A tryptophan on a helix is the most distinctive residue of this site on a MoaB/Mog domain-containing protein from the FCB group. The site also takes in hydrophobic strand residues and proline-rich loops.

Target sequence: MKHQPPIEIYSIGTELLSGQIQDTNSYWMAQQIAALGGYVRRIAILDDDVDELQSVLADACTRQTRMIITTGGLGPTPDDLTVSVLASILGVDVEVDEELVQHFMKSRDIAKREDVSEGLLKMATKPVGAIAHTNPAGVAPCVQATKDETTICAIPGPPR

The starting design is a 66-residue minibinder with two helices: MMTEEEFEELVREELEEMRERIEEVLEDDDDDDDDEVEEAILPILAEAIIALVFNWWAYLYGRRRQ

The two are predicted to dock like this:
Amino acid sequence: MKHQPPIEIYSIGTELLSGQIQDTNSYWMAQQIAALGGYVRRIAILDDDVDELQSVLADACTRQTRMIITTGGLGPTPDDLTVSVLASILGVDVEVDEELVQHFMKSRDIAKREDVSEGLLKMATKPVGAIAHTNPAGVAPCVQATKDETTICAIPGPPR
Amino acid sequence: MMTEEEFEELVREELEEMRERIEEVLEDDDDDDDDEVEEAILPILAEAIIALVFNWWAYLYGRRRQ
């Protein structure tokens, strides 16, 4: 058996569903995964909605998906729901990753921890036990976690 | 600032490196079942996707900043 793990890609954003912007992320990622010999089984666009995100992503975990990639929903606003939905699916709380906070303080030239905005703290927040991968450009990190045998990689949406 | 051609070359080089690592896993695990092969490949795929995405974002940020 020579199959690579089945992968599903979920792009998150009301603006994608309304056609205000084109979903170039999932298209580009699918091309790279295919070049690696990978197997992208599903690509879908999801609304910025807790029930939609939780229902779809939890279902993906039940279908023996080995890797789920999400793109979007990692920004600083209340409409950025990906971390909290992931924590719910994993059955864990969220936590502020203090290494991420230090990274943001250095990249944004913030001298005091108390001066870190709520939005930056939100982008430094991850599910307990998840791995945060630092983005050299200073935007939201990639968050990696595992639910049973499914690897979940949440990546930020493209810069505007 | 990276040009489009330079970015495409970077992507091609990273894909080739990651493909080689995947091929090494497939060659070394003749006795493994499918679940064990997939478990060995998953970390390589995650690393590749994250690295490629970060390079893609850096390229887009650089183009916007001129």

All structures and outcomes here are predictions from a model, and none has been checked by experiment. Each variant is made from the best design so far, and its substitutions carry forward only if it ranks better. Residues belong to the binder unless marked as the target's.

## Position 19

Problem: What does R19->K do in the first helix?

Solution: The variant ranks worse. R19 hydrogen-bonds to the backbone of target A35, whereas the lysine variant cannot be placed reliably on the target. Lysine keeps the charge, so arginine's reach or bonding geometry may be what matters.

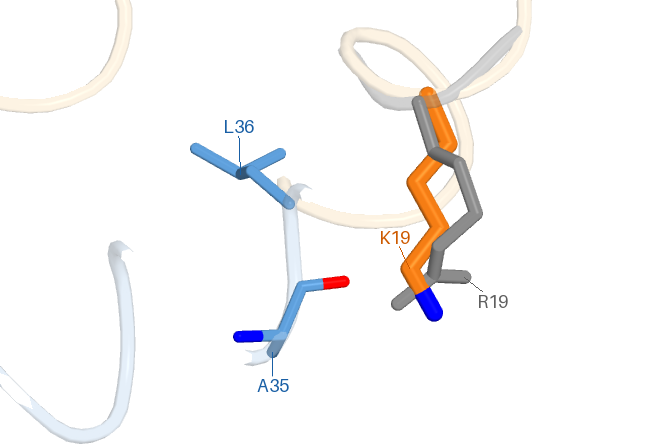
R19->K is shown near target A35 and L36, with the old side chain gray, the new one orange and target residues blue. The close-ups each come from a single predicted structure, whose polar contacts are dashed; the text counts only contacts that most of the models share.

## Positions 54 and 60

Problem: How do F54->L and L60->V fare together in the second helix?

Solution: The pair is computed to be unfavorable. F54 lies against target H133, T134, N135, P136 and C142, but the variant's binding position is too uncertain for a comparison. Both side chains shrink, and neither can be blamed alone.

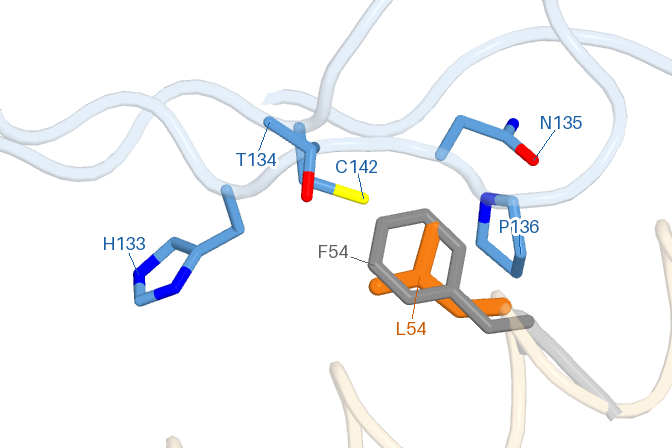
F54->L is shown with target H133 through P136 and C142.

## Position 18

Problem: What follows from M18->Y in the first helix?

Solution: This variant ranks better and becomes the best design so far. Both methionine and tyrosine only graze target L36, so local contacts do not explain the gain. Elsewhere, binder L26 and V37 meet target H3, which may reflect an indirect effect.

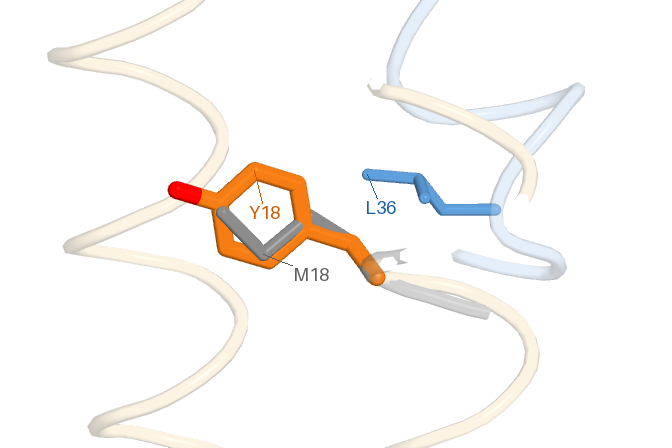
M18->Y is shown beside target L36.

## Position 26

Problem: Does L26->A, in the first helix, change the ranking?

Solution: It stays about the same, and leucine remains. Alanine gives up the contact with target H3, while binder R64 gains contact with target R160. The H3 contact seems dispensable, or its loss is offset.

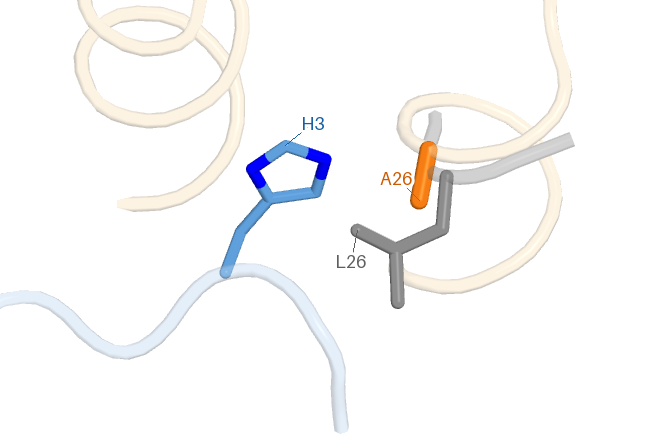
L26->A is shown beside target H3.

## Position 46

Problem: How does the second helix take A46->W?

Solution: The variant is predicted to bind more weakly. Alanine scarcely reaches target M67, Q144 and C153, while tryptophan presses against them and hydrogen-bonds to that glutamine. Added contact need not help: the large ring may crowd a spot where the helix runs close to the target's strands.

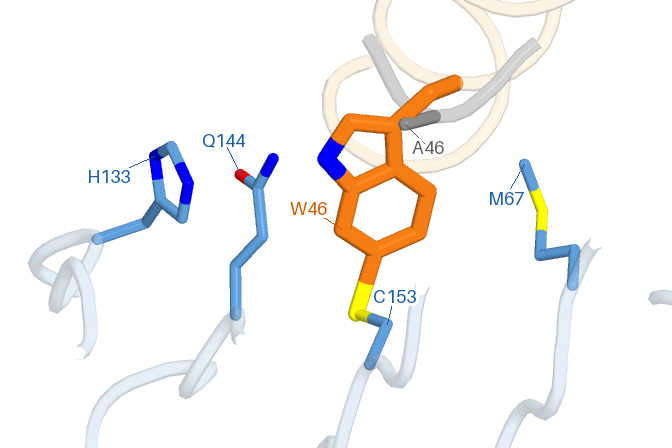
A46->W is shown with target M67, H133, Q144 and C153.

## Positions 54 and 64

Problem: What happens with F54->V and R64->V in the second helix?

Solution: The pair is computed to be roughly neutral and is not kept. Of the phenylalanine's partners, V54 retains only target P136, and V64 loses the arginine's hydrogen bond to the backbone of target P159. Those interactions appear less important than they look.

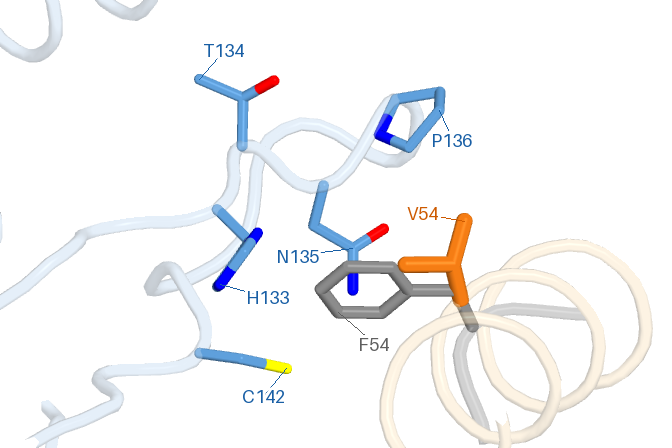
F54->V is shown with target H133 through P136 and C142.

## Position 57

Problem: What is the effect of W57->Y in the second helix?

Solution: The variant is predicted to bind more tightly, and Y57 is carried forward. Tryptophan rests on the target loop from P156 to P159. Tyrosine keeps that seat, reaches target I155, and hydrogen-bonds to target N25 and the backbone of target P156. A ring tipped with a hydroxyl plausibly suits this mix of prolines and polar groups.

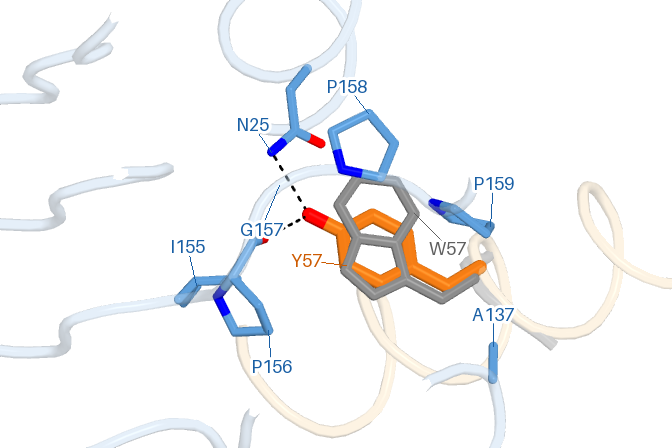
W57->Y is shown with target N25, A137 and I155 through P159.

## Position 45

Problem: Does L45->I matter in the second helix?

Solution: The ranking hardly moves, so leucine stays. Leucine touches target P5 and M67, and isoleucine keeps only the latter. Similar size and hydrophobicity may be enough here.

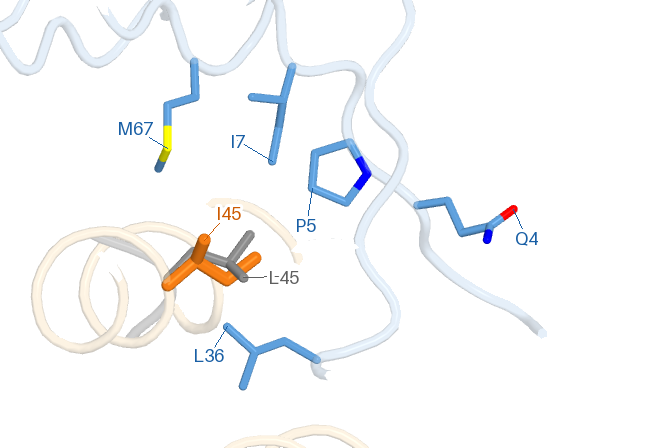
L45->I is shown with target P5, I7, L36 and M67.

## Position 33

Problem: What does D33->S do in the loop between the helices?

Solution: Predicted binding is essentially unchanged, and serine is not adopted. Aspartate brushes target K2, while serine has no lasting partner. The backbone of binder D32 also loses its hydrogen bond to that lysine, suggesting that this loop contact contributes little.

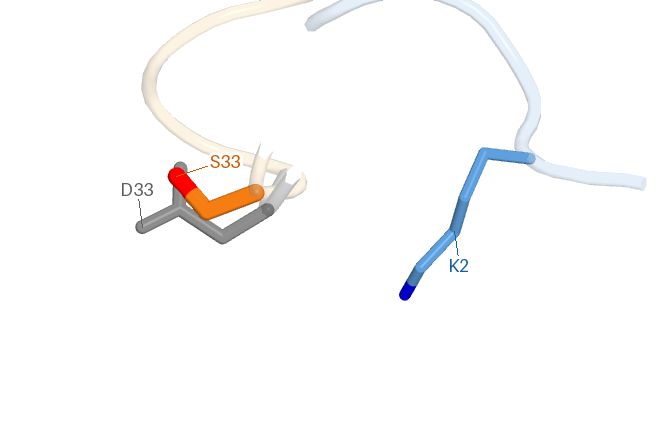
D33->S is shown near target K2.

## Positions 43 and 56

Problem: How does the design respond to P43->K with W56->Y, both in the second helix?

Solution: The pair is computed to be favorable, and both join the best design so far. Position 43 has no stable target contact before or after. W56 touches target N25 and W28, while Y56 keeps only the tryptophan; elsewhere, binder L45 trades target P5 for L36. Removing a proline may regularize the helix, or the smaller ring may fit better, but neither substitution is tested alone.

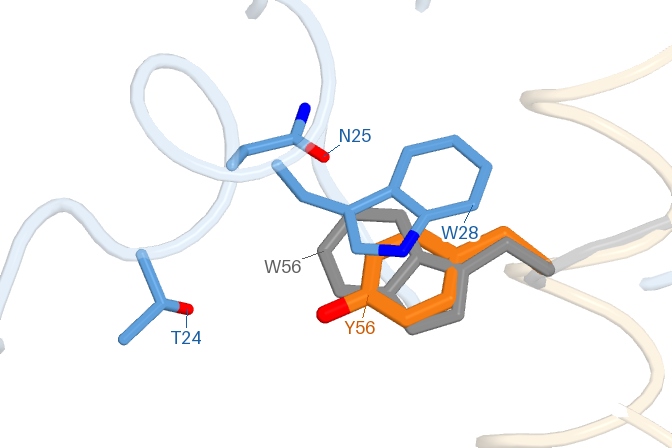
W56->Y is shown with target T24, N25 and W28.

## Position 45

Problem: What comes of L45->E in the second helix?

Solution: Weaker binding is predicted. Leucine sits against target L36, whereas glutamate only skims target I7, G38 and M67, and binder L42 loses target P5. A charge is probably costly in these mostly nonpolar surroundings, where it sheds water without gaining a partner.

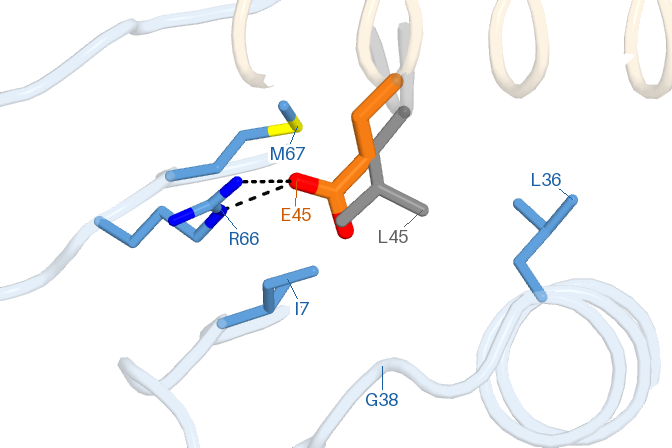
L45->E is shown with target I7, L36, G38, R66 and M67.

## Positions 50 and 52

Problem: What do I50->M and L52->Y do in the middle of the second helix?

Solution: The variant ranks far worse. M50 keeps target H133 and C142 and adds target Q144 and C153, while Y52 meets target W28 as leucine does. However, binder F7 loses target W28, binder V53 loses target M29, and binder R19 loses its hydrogen bond to target A35. The longer side chains may push both helices out of place, though their separate roles are unknown.

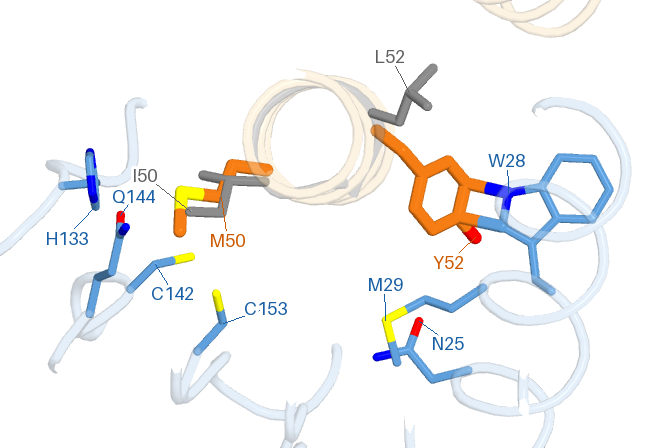
I50->M and L52->Y are shown with target W28, M29, H133, C142, Q144 and C153.

## Position 64

Problem: How does R64->L fare near the end of the second helix?

Solution: It ranks about level, and arginine stays. Arginine touches target R160 and hydrogen-bonds to its backbone; leucine lacks that bond but leans on target P159 and R160. As with valine earlier, a hydrogen bond from here seems optional.

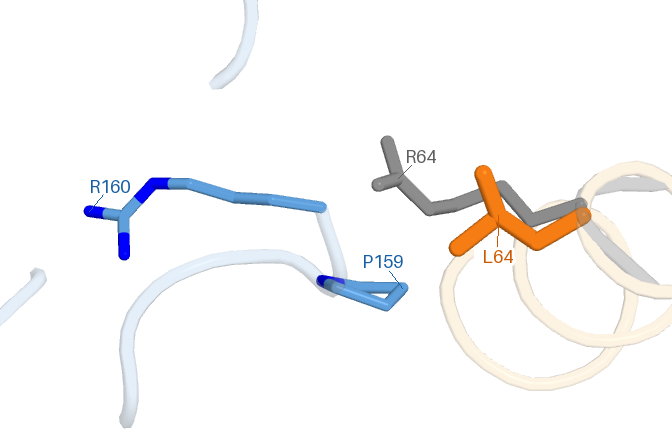
R64->L is shown with target P159 and R160.

## Position 57

Problem: What changes with Y57->Q in the second helix?

Solution: The substitution is computed to be unfavorable. Glutamine keeps contact with target P156 and hydrogen-bonds to target N135 and the backbone of target G157, but gives up target N25, I155, P158 and P159. New hydrogen bonds apparently cannot replace the ring's broad fit.

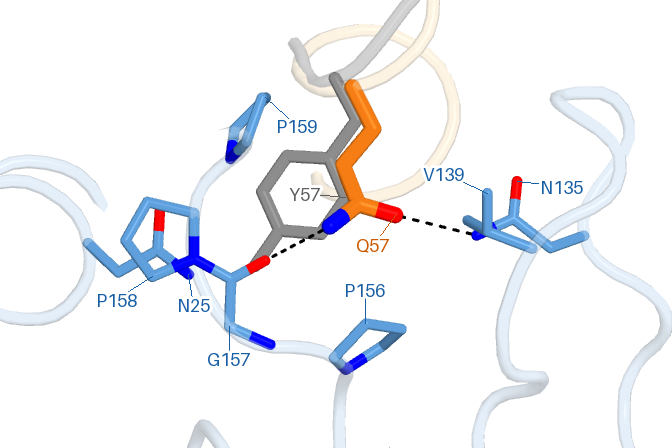
Y57->Q is shown with target N25, N135 and P156 through P159.

## Positions 39 and 62

Problem: What results from E39->M and G62->S, toward opposite ends of the second helix?

Solution: The computed effect is about neutral, and neither is kept. Position 39 makes only glancing contact with target R66 either way, and position 62 holds no consistent contact. Both seem peripheral in this design.

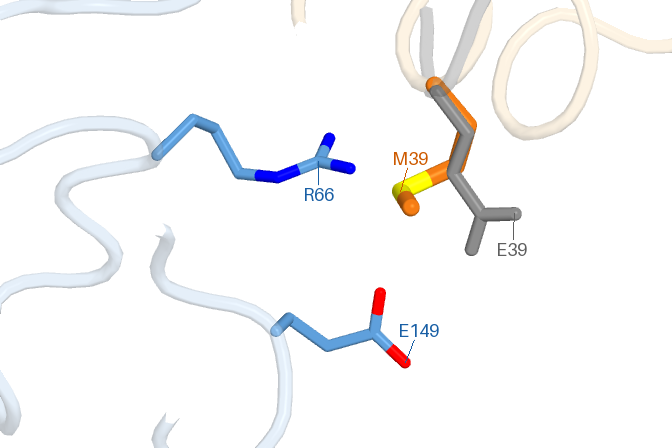
E39->M is shown near target R66 and E149.

## Positions 54 and 58

Problem: How do F54->G and A58->V act, one turn apart on the second helix?

Solution: The variant ranks about the same and is set aside. Glycine loses the ring's broad contact, remaining only faintly in touch with target N135 and P136. Valine settles against target P136 and A137, where alanine just grazes the latter. It may compensate, although the earlier V54 variant also suggests that the ring is dispensable.

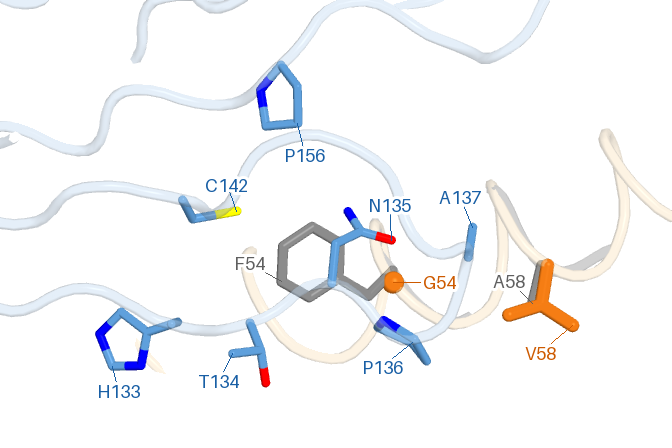
F54->G and A58->V are shown with target H133 through A137, C142 and P156.

## Position 45

Problem: What does L45->I do now that the second helix carries K43 and Y56?

Solution: Predicted binding is again little changed, and leucine is retained. Contact shifts from target L36 to target I7 and M67. Set beside the glutamate result, this suggests that nonpolar character matters more than exact shape.

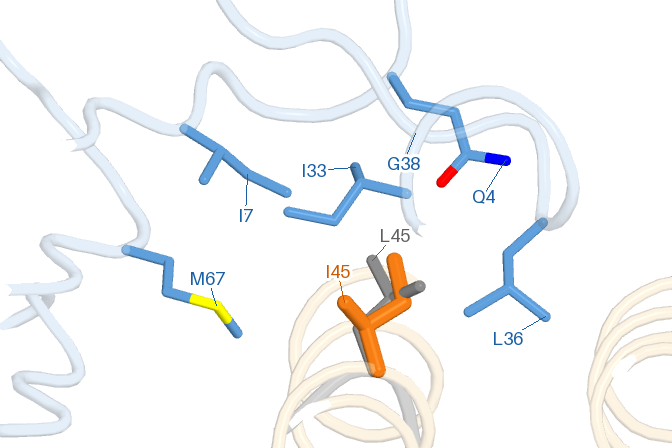
L45->I is shown with target I7, I33, L36 and M67.

## Position 1

Problem: Does M1->N, at the binder's amino terminus, affect the outcome?

Solution: The ranking is much the same, so methionine stays. Neither side chain engages the target persistently, which fits the lack of effect.

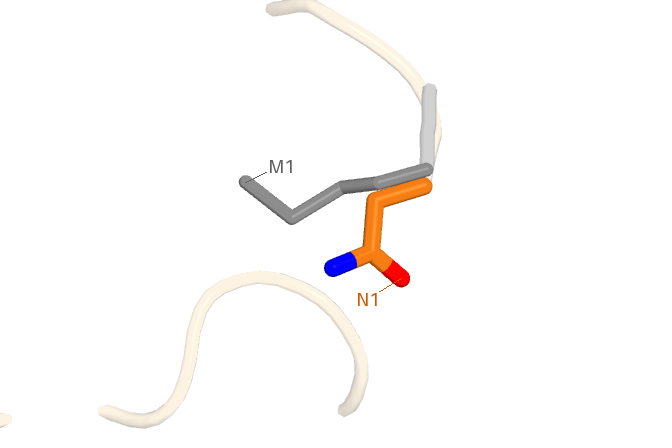
M1->N is shown with no target residue close enough to draw.

## The overall best design

The best design carries M18->Y, P43->K, W56->Y and W57->Y. It ranks far better than the start, and its interface is predicted with confidence.

Final sequence: MMTEEEFEELVREELEEYRERIEEVLEDDDDDDDDEVEEAILKILAEAIIALVFNYYAYLYGRRRQ

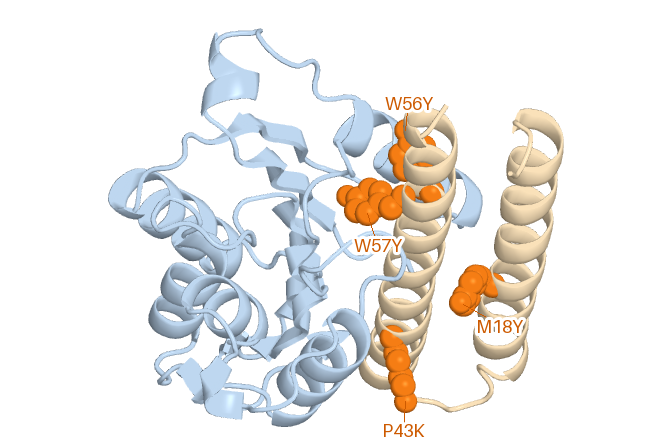
The final complex shows the target in pale blue and the binder in pale orange, with side chains that differ from the start as orange spheres.

## What this target wants

The predictions favor a helix with a hydrophobic face, formed by L42, L45, I49, I50 and V53, laid across the target's helix and strands. F7, L52 and Y56 gather around target W28, while L15 meets the same target helix and E38 forms a salt bridge with target R66. Several of these positions are never varied, so their roles rest on modelled contacts alone.

The clearest preferences are tyrosine over tryptophan or glutamine at 57, against target N25 and the proline-rich loop; arginine over lysine at 19; alanine over tryptophan at 46; and leucine or isoleucine at 45. Y18 is favored without a clear structural reason, and K43 and Y56 are favored as a pair. Positions 1, 26, 33, 39, 62 and 64 tolerate the changes tried, and F54 appears replaceable in some combinations despite its wide contact.

The predictions disfavor a negative charge at 45, great bulk at 46, L54 combined with V60, and above all M50 combined with Y52. They favor side chains that preserve the fit of both helices over those that merely add local contacts.